Designing an antibody Fv against CHAB381_0216

An aspartate on a loop, right beside a phenylalanine, marked the site on the target, the UPF0102 protein CHAB381_0216 from Campylobacter hominis. All structures and binding outcomes here were computed, and none was tested by experiment.

Target sequence: MGLKEYKFGFESENIAVKFLKSHGYEILERNFHSRFGEIDIIAKKDEILHFIEVKATSKNYETAYRITSYKFSKILKTIKFYITKKQNETDFQVDFIGINKEKISFIENISL

Starting Fv: VH: QVQLQESGPGLVAPSQSLSITCTVSGFSLTRYHVNWVRQPPGKGLEWLGMIKHSGTTAYNSALKSRLSISKDNSKSQVFLKMNSLHTDDTARYYCARFANYANNYWGQGTTVTVSS VL: DIVLTQSPASLSASVGETVTITCRASGNVQILLAWYQQKQGKSPQLLVYYTDLLKDGVPSRFSGSGSGTQYSLKINSLQPDDFGSYYCQHSFQIPLTFGGGTKLEIK

Co-folded model of the target and the binder:
């Protein structure tokens, strides 16, 4: 990741965290890392655990729904690592936050 | 405690419509997806469709033209409707709560027999 | 659609034996594979999700494994209560197809 993309991604993640907090989410982890990959945000609301991917672009189109098969595989393995490590018994969802300049799109439970 | 219970007509004539109600308790339909699954006598399980927490639906493509899934969040009820019944639609029909990429709670099922 | 092929379709085993049931997917299901047990005349019950995570209350003699297109359910030290049918299901994409089932009978 280049410096410009790194700064853009960091700013987008901060925007996503602010959005989540304002909607009653408790932020548990940011940039949770495993040997398989990384989860951008791990949050909790109403006894449901949320594994949230954040995507942003400087372009005004389709940021909200793009997840490659390879990246999704890494996300799924990292989720499993987290659940096992924390001995999690809480129900969980995988969500997506797309940030396109002035718009925030929150798409819950994107796995299906 | 999480519970699901199916209620259906039992016996239905061919070409008529099937309506089954899944009543849930112990969880909110605004937070969880619900699947419908059927099992013909002596056969395996067949996924029919899903209604998501949001109310969006998805269906088994082979049955899509005949299926409709809806819900009433305030009554904690999910509805399955199937039109143009055939004798091959004879089965035990289940609703199940979907979470953690699996059906983690199932109803007891209701048997529907399509016979003239 | 992703097709799940279970093998064997049926098997006979004695109490105390260890058995393995396999589930082969026609496409990569990305570890989103669950196993269900169904006893005669009863509803299916979740045993394993996410390939190898046990649902609460499931005995540790059940174990799942696999990745990609190949998955297995192993049952150590079979108990009388374990006889019945077993189904795999993936949750990677719509439709959420089931395997054809494996009937486990007492010998």
């Amino acid at each position: 990741m280049g410096l410009k993309e790194y700064k853009f991604g960091f700013e987008s993640e901060n925007i996503a965290v602010k959005f989540l907090k304002s909607h009653g989410y408790e932020i548990l982890e940011r940039n949770f890392h495993s040997r398989f990959g990384e989860i951008d945000i791990i949050a909790k609301k109403d006894e449901i655990l949320h594994f949230i991917e954040v995507k942003a672009t400087s372009k005004n189109y389709e940021t909200a729904y793009r997840i490659t098969s390879y990246k999704f595989s890494k996300i799924l393995k990292t989720i499993k690592f987290y659940i096992t490590k924390k001995q999690n018994e809480t129900d969980f969802q995988v969500d997506f936050i797309g940030i396109n300049k002035e718009k925030i799109s929150f798409i819950e439970n994107i796995s299906l | 405690q999480v519970q699901l219970q199916e209620s259906g007509p039992g016996l239905v004539a061919p070409s008529q419509s099937l309506s089954i109600t899944c009543t849930v308790s112990g969880f909110s339909l605004t937070r969880y997806h619900v699947n419908w699954v059927r099992q013909p006598p002596g056969k395996g399980l067949e996924w029919l469709g899903m209604i998501k927490h949001s109310g969006t639906t998805a269906y088994n493509s082979a049955l899509k033209s005949r299926l409709s899934i809806s819900k009433d969040n305030s009554k904690s009820q999910v509805f399955l409707k199937m039109n143009s019944l055939h004798t091959d639609d004879t089965a035990r029909y289940y609703c199940a709560r979907f979470a953690n990429y699996a059906n983690n709670y199932w109803g007891q099922g209701t048997t529907v027999t399509v016979s003239s | 659609d992703i097709v799940l092929t279970q093998s064997p379709a049926s098997l006979s085993a004695s109490v105390g034996e260890t058995v393995t049931i396999t589930c082969r997917a026609s496409g990569n299901v990305q570890i989103l594979l669950a196993w269900y047990q169904q006893k005669q005349g009863k509803s299916p019950q979740l045993l394993v999700y996410y390939t190898d995570l046990l649902k609460d209350g499931v005995p540790s003699r059940f174990s799942g494994s696999g990745s990609g297109t190949q998955y297995s359910l192993k049952i150590n030290s079979l108990q009388p209560d374990d006889f019945g049918s077993y189904y795999c299901q993936h949750s990677f994409q719509i439709p959420l197809t089931f395997g054809g089932g494996t009937k486990l009978e007492i010998k």

Binder residues carry HC or LC for the heavy or light chain, and all others belong to the target. Numbering is sequential along each chain. At the start, the HC faced that aspartate, D91, the nearby strands and the tail ending in L112, while the LC mainly covered a helix bearing L76, K77 and K80.

LC S91V, in CDR-L3, left computed binding about the same and was not kept. Serine and valine both only grazed target L112, so the change in polarity probably had little to act on.

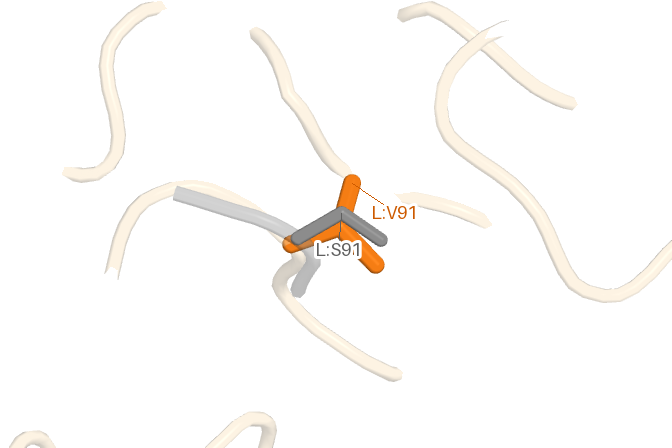
LC S91V is shown with the old side chain gray and the new one orange; target residues, blue in other close-ups, are too distant to appear. Throughout, dashed lines are the polar contacts of just the one model drawn; the text follows the consensus of the predictions, so the two can differ.

LC L96R, in the same loop, scored level with the starting design, which remained the working design. Arginine lay against target L112 as leucine had. HC K52 and HC F98 lost contacts with L112, while LC L53 gained one with K80.

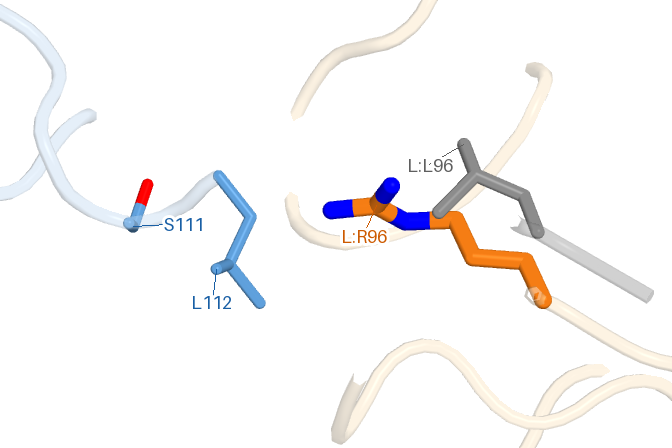
LC L96R is shown with target S111 and L112.

With HC Y32W, in CDR-H1, computed binding went up. Tryptophan gave up the tyrosine's hydrogen bond to target D91 but still covered I48 and D91, and also reached Q93. Next door, the HC R31 backbone gained hydrogen bonds to Q93 and N109, suggesting that the broader ring seated the loop better. This variant became the working design.

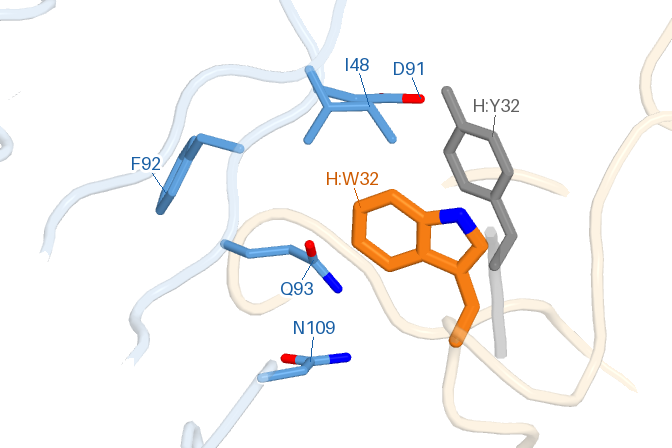
HC Y32W is shown with target I48, D91 and Q93.

HC R97L, in CDR-H3, was predicted to bind far worse. Arginine had formed a salt bridge with target D91, which leucine cannot do. The variant could not be placed reliably on the target, so the missing charge pair was a likely cause but only an inference.

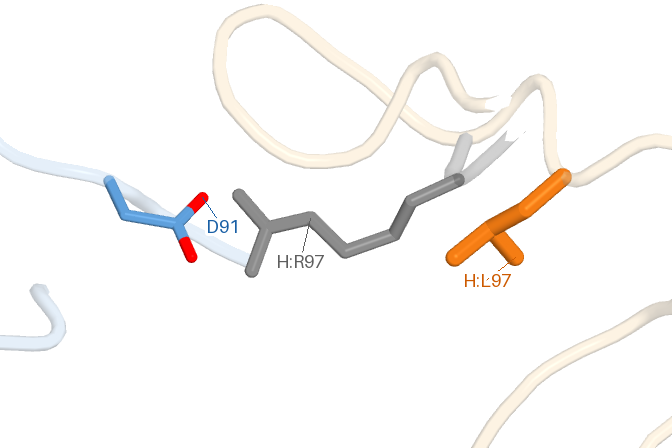
HC R97L is shown with target D91.

LC L32P, in CDR-L1, scored below the working design. Proline still touched target L76, and LC I31 joined it there, so the contacts did not explain the decline. Proline's rigid backbone may have strained the loop.

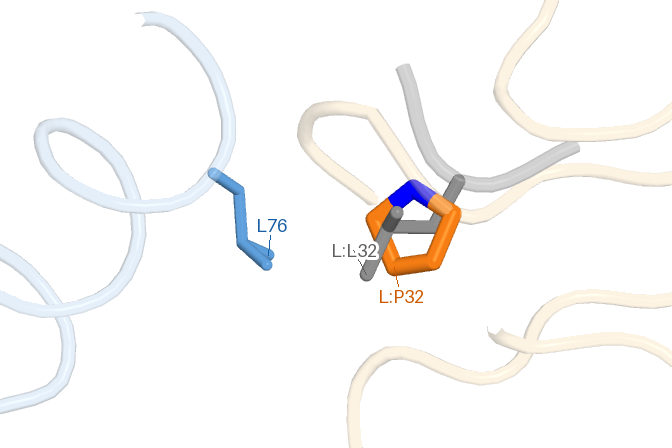
LC L32P is shown with target L76.

HC K52F + LC Y50D + LC L53Y sent computed binding sharply down and gave no dependable complex. In CDR-H2, HC K52 had hydrogen-bonded to the L112 backbone. In CDR-L2, LC Y50 had rested on L76, I79, K80 and F92, while LC L53 only skimmed the helix. Aspartate seemed a poor match for that largely nonpolar patch, but no mutation was isolated.

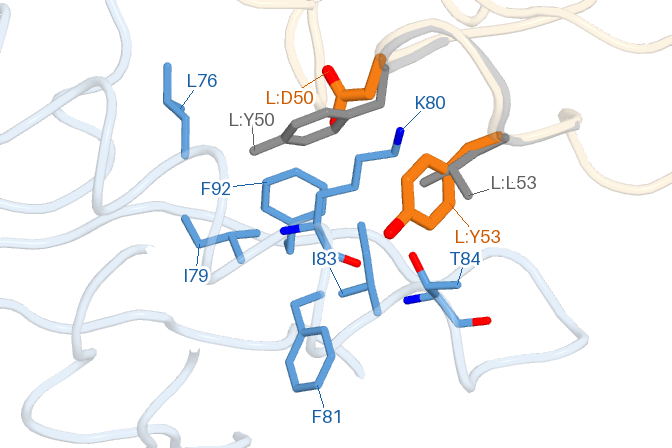
LC Y50D + LC L53Y is laid onto the earlier pose, with target L76, I79, K80, I83 and F92.

HC N100A, in CDR-H3, was predicted to bind worse. Alanine stayed against target F92 but lacked the amide that had hydrogen-bonded to its backbone. The HC R31 bond to Q93 also disappeared.

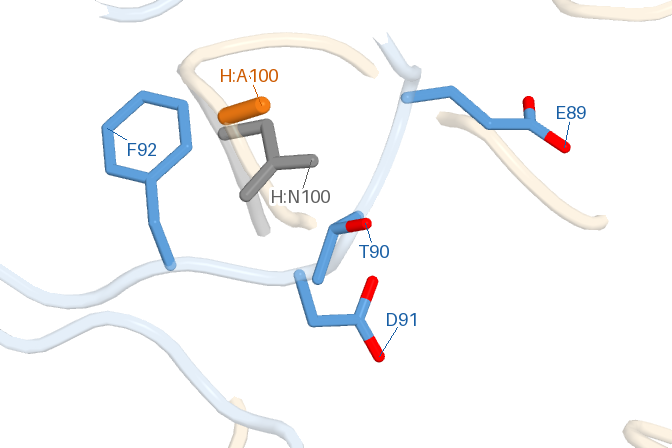
HC N100A is shown with target T90, D91 and F92.

HC K52R + LC Q30D + LC I94L scored above the working design and replaced it. HC R52 kept the bond to the L112 backbone and added packing there. LC D30, in CDR-L1, retained a hydrogen bond to S73 and gained a salt bridge with K77. LC L94, like the isoleucine before it, hardly reached L112. Either new contact could have helped, but the three mutations were tested and carried forward together.

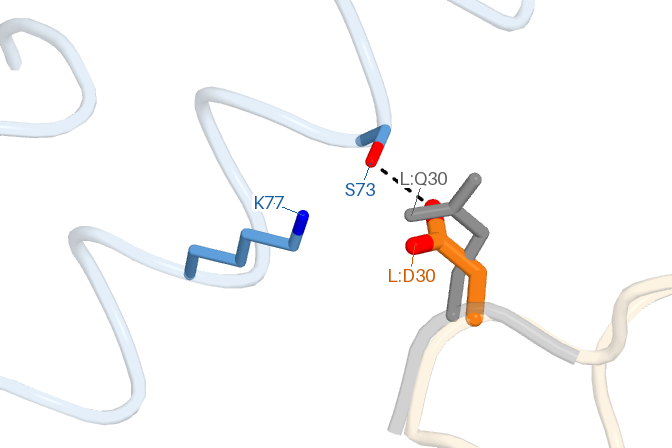
LC Q30D is shown with target S73 and K77.

After HC W32Y + HC R97F, computed binding fell steeply. The binder shifted, tyrosine lost the tryptophan's packing on I48, D91 and Q93, and phenylalanine offered no lasting contact in place of the D91 salt bridge. Both changes affected the same region, and their effects could not be separated here.

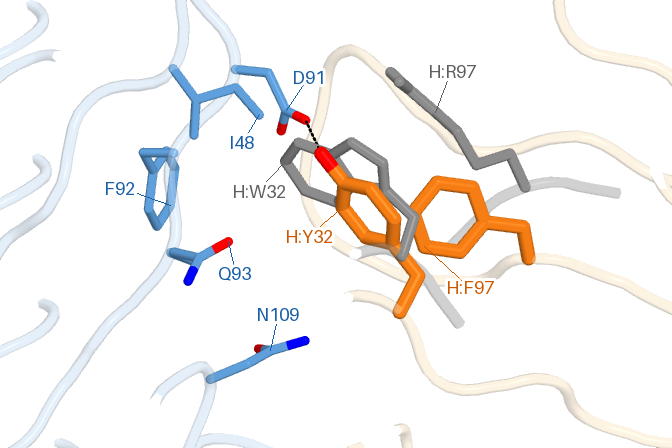
HC W32Y + HC R97F is shown with target I48, D91, Q93 and N109.

HC W32Y alone scored far below the working design. Tyrosine held only I48, and the HC R31 backbone bond to Q93 vanished, as did the contacts of LC Y49 and LC K55 with E89. Tryptophan thus appeared to support the interface beyond its immediate neighbors.

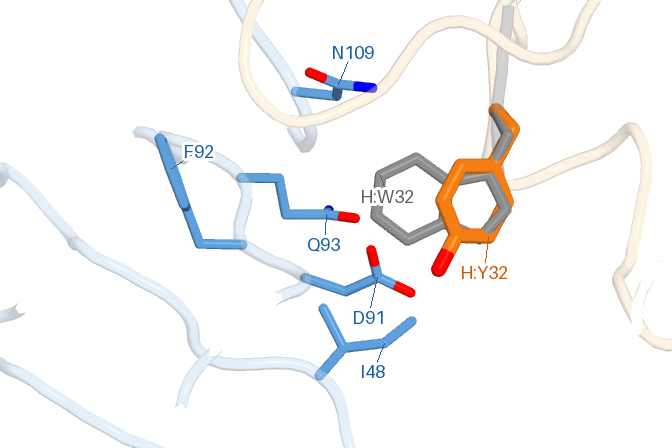
HC W32Y is shown with target I48, D91 and Q93.

HC W32Y + HC H33Y was predicted to bind worse. HC Y32 made a hydrogen bond to D91 in place of the tryptophan's broad packing. HC Y33 kept the histidine's bond to the S111 backbone and added one to the N109 backbone. The drop was smaller than with HC W32Y alone, suggesting partial compensation.

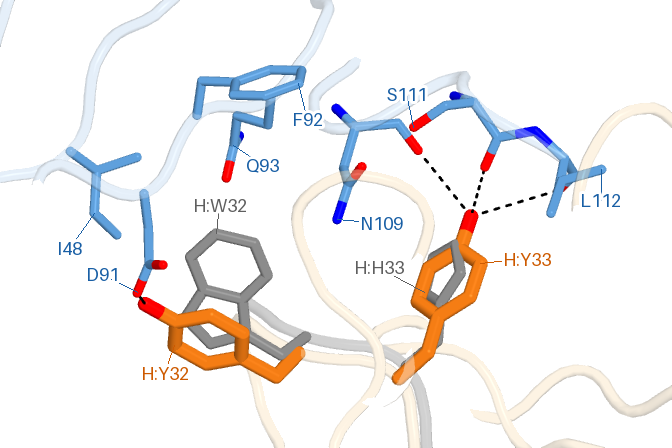
HC W32Y + HC H33Y is shown with target D91, Q93, N109 and S111.

With HC N100L, computed binding went down. Leucine touched E89 and F92 but could not reproduce the asparagine's hydrogen bonds to the T90 and F92 backbones. Since small and large nonpolar replacements had both lost ground, the amide probably mattered more than bulk.

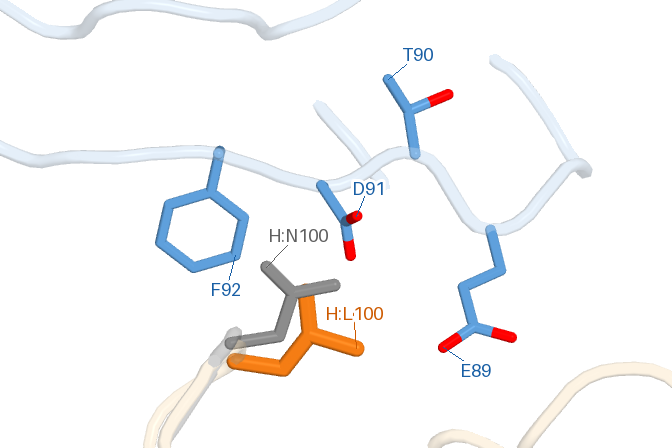
HC N100L is shown with target E89, T90, D91 and F92.

HC Y101A, in CDR-H3, was predicted to bind much worse. Tyrosine had nestled against L76, F92 and S111 and hydrogen-bonded to S111, linking helix, strand and tail. Alanine made no persistent contact and probably left a gap between them.

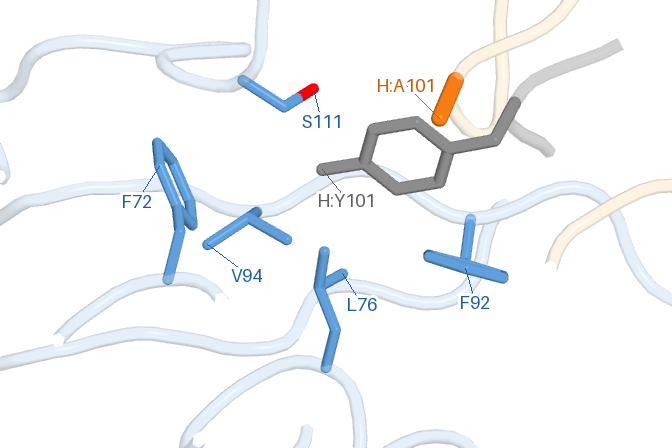
HC Y101A is shown with target L76, F92, V94 and S111.

LC F92I, in CDR-L3, made little difference to computed binding and was not retained. Phenylalanine had only brushed L112, and isoleucine was similarly loose against F72, L76 and L112. The LC D30 salt bridge to K77 was lost, perhaps offset by new packing from HC H33 and HC Y101.

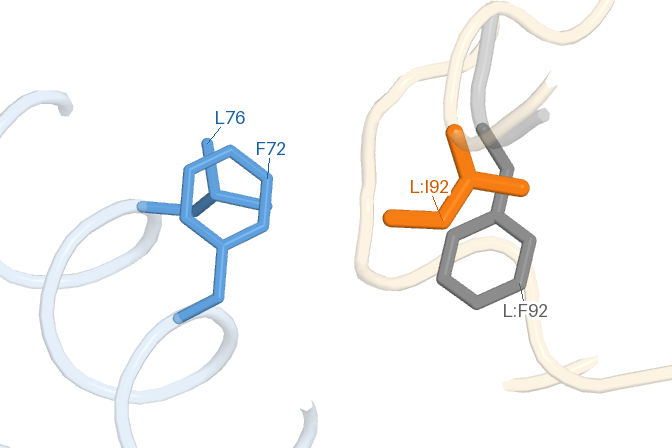
LC F92I is shown with target F72 and L76.

HC R31Q + LC Y49I + LC Y50H scored far below the working design. HC Q31 hydrogen-bonded to E108 but lost the arginine's salt bridge with D46 and contact with I48. In the framework, LC I49 let go of E89. LC H50 still touched L76 and F92 but no longer I79, K80 or I83. Any of these losses could have contributed.

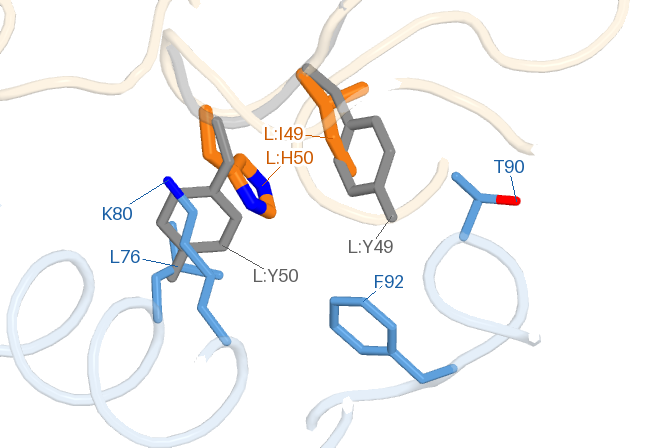
LC Y49I + LC Y50H is shown with target L76, K80, T90 and F92, the old binder laid onto the new pose.

HC H53Q + LC D56N was predicted to bind better and became the working design. In CDR-H2, glutamine preserved the histidine's bonds to the E108 and N109 backbones. In CDR-L2, asparagine kept the aspartate's contacts with E89 without putting a negative charge beside it. HC N104 also gained a hydrogen bond to D91. Relief of repulsion was a plausible reason, though neither mutation was tried alone.

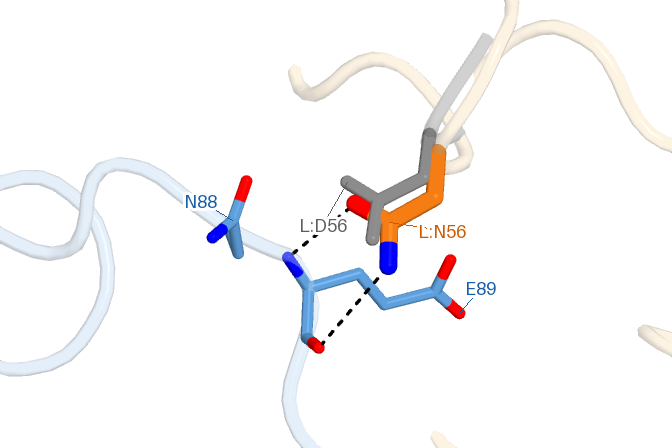
LC D56N is shown with target N88 and E89.

HC W32F + LC Y50E brought computed binding far down. Phenylalanine covered I48 and D91 but missed Q93. Glutamate kept only its backbone bond to K80, losing the tyrosine's packing on I79, K80, I83 and F92. Every variant replacing LC Y50 had fared badly, though always with other mutations present.

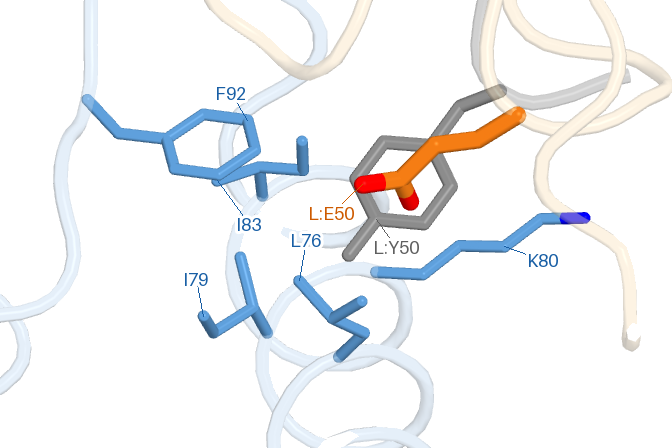
LC Y50E is shown with target L76, I79, K80, I83 and F92.

The best design overall carried HC Y32W + HC K52R + HC H53Q + LC Q30D + LC D56N + LC I94L. It was predicted to bind far better than the start, with a confidently modelled interface.

Final Fv: VH: QVQLQESGPGLVAPSQSLSITCTVSGFSLTRWHVNWVRQPPGKGLEWLGMIRQSGTTAYNSALKSRLSISKDNSKSQVFLKMNSLHTDDTARYYCARFANYANNYWGQGTTVTVSS VL: DIVLTQSPASLSASVGETVTITCRASGNVDILLAWYQQKQGKSPQLLVYYTDLLKNGVPSRFSGSGSGTQYSLKINSLQPDDFGSYYCQHSFQLPLTFGGGTKLEIK

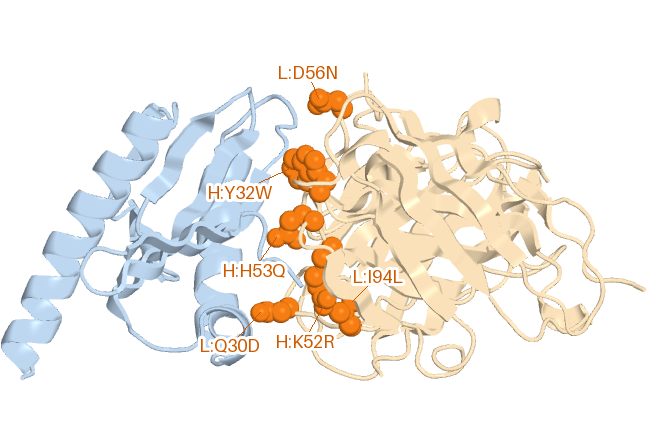
The final complex is shown with the target pale blue, the binder pale orange and the mutated side chains as orange spheres.

The predictions favored a binder that surrounded target D91 and F92 with complementary side chains: a broad tryptophan at HC 32, a positively charged arginine at HC 97, an asparagine at HC 100 to bond with the backbone, and a tyrosine at HC 101 to span helix and tail. Single mutations supported each choice. Evidence from combined mutations also favored tyrosine at LC 50 against the helix, arginine at HC 52 and glutamine at HC 53 along the tail, aspartate at LC 30 near K77, and a neutral amide at LC 56 beside E89.

The changes tried at LC 91, 92 and 96 mattered little. What the predictions disfavored was a smaller ring at HC 32, a nonpolar side chain at HC 97 or HC 100, loss of the ring at HC 101, proline at LC 32 and, probably, an acid at LC 50.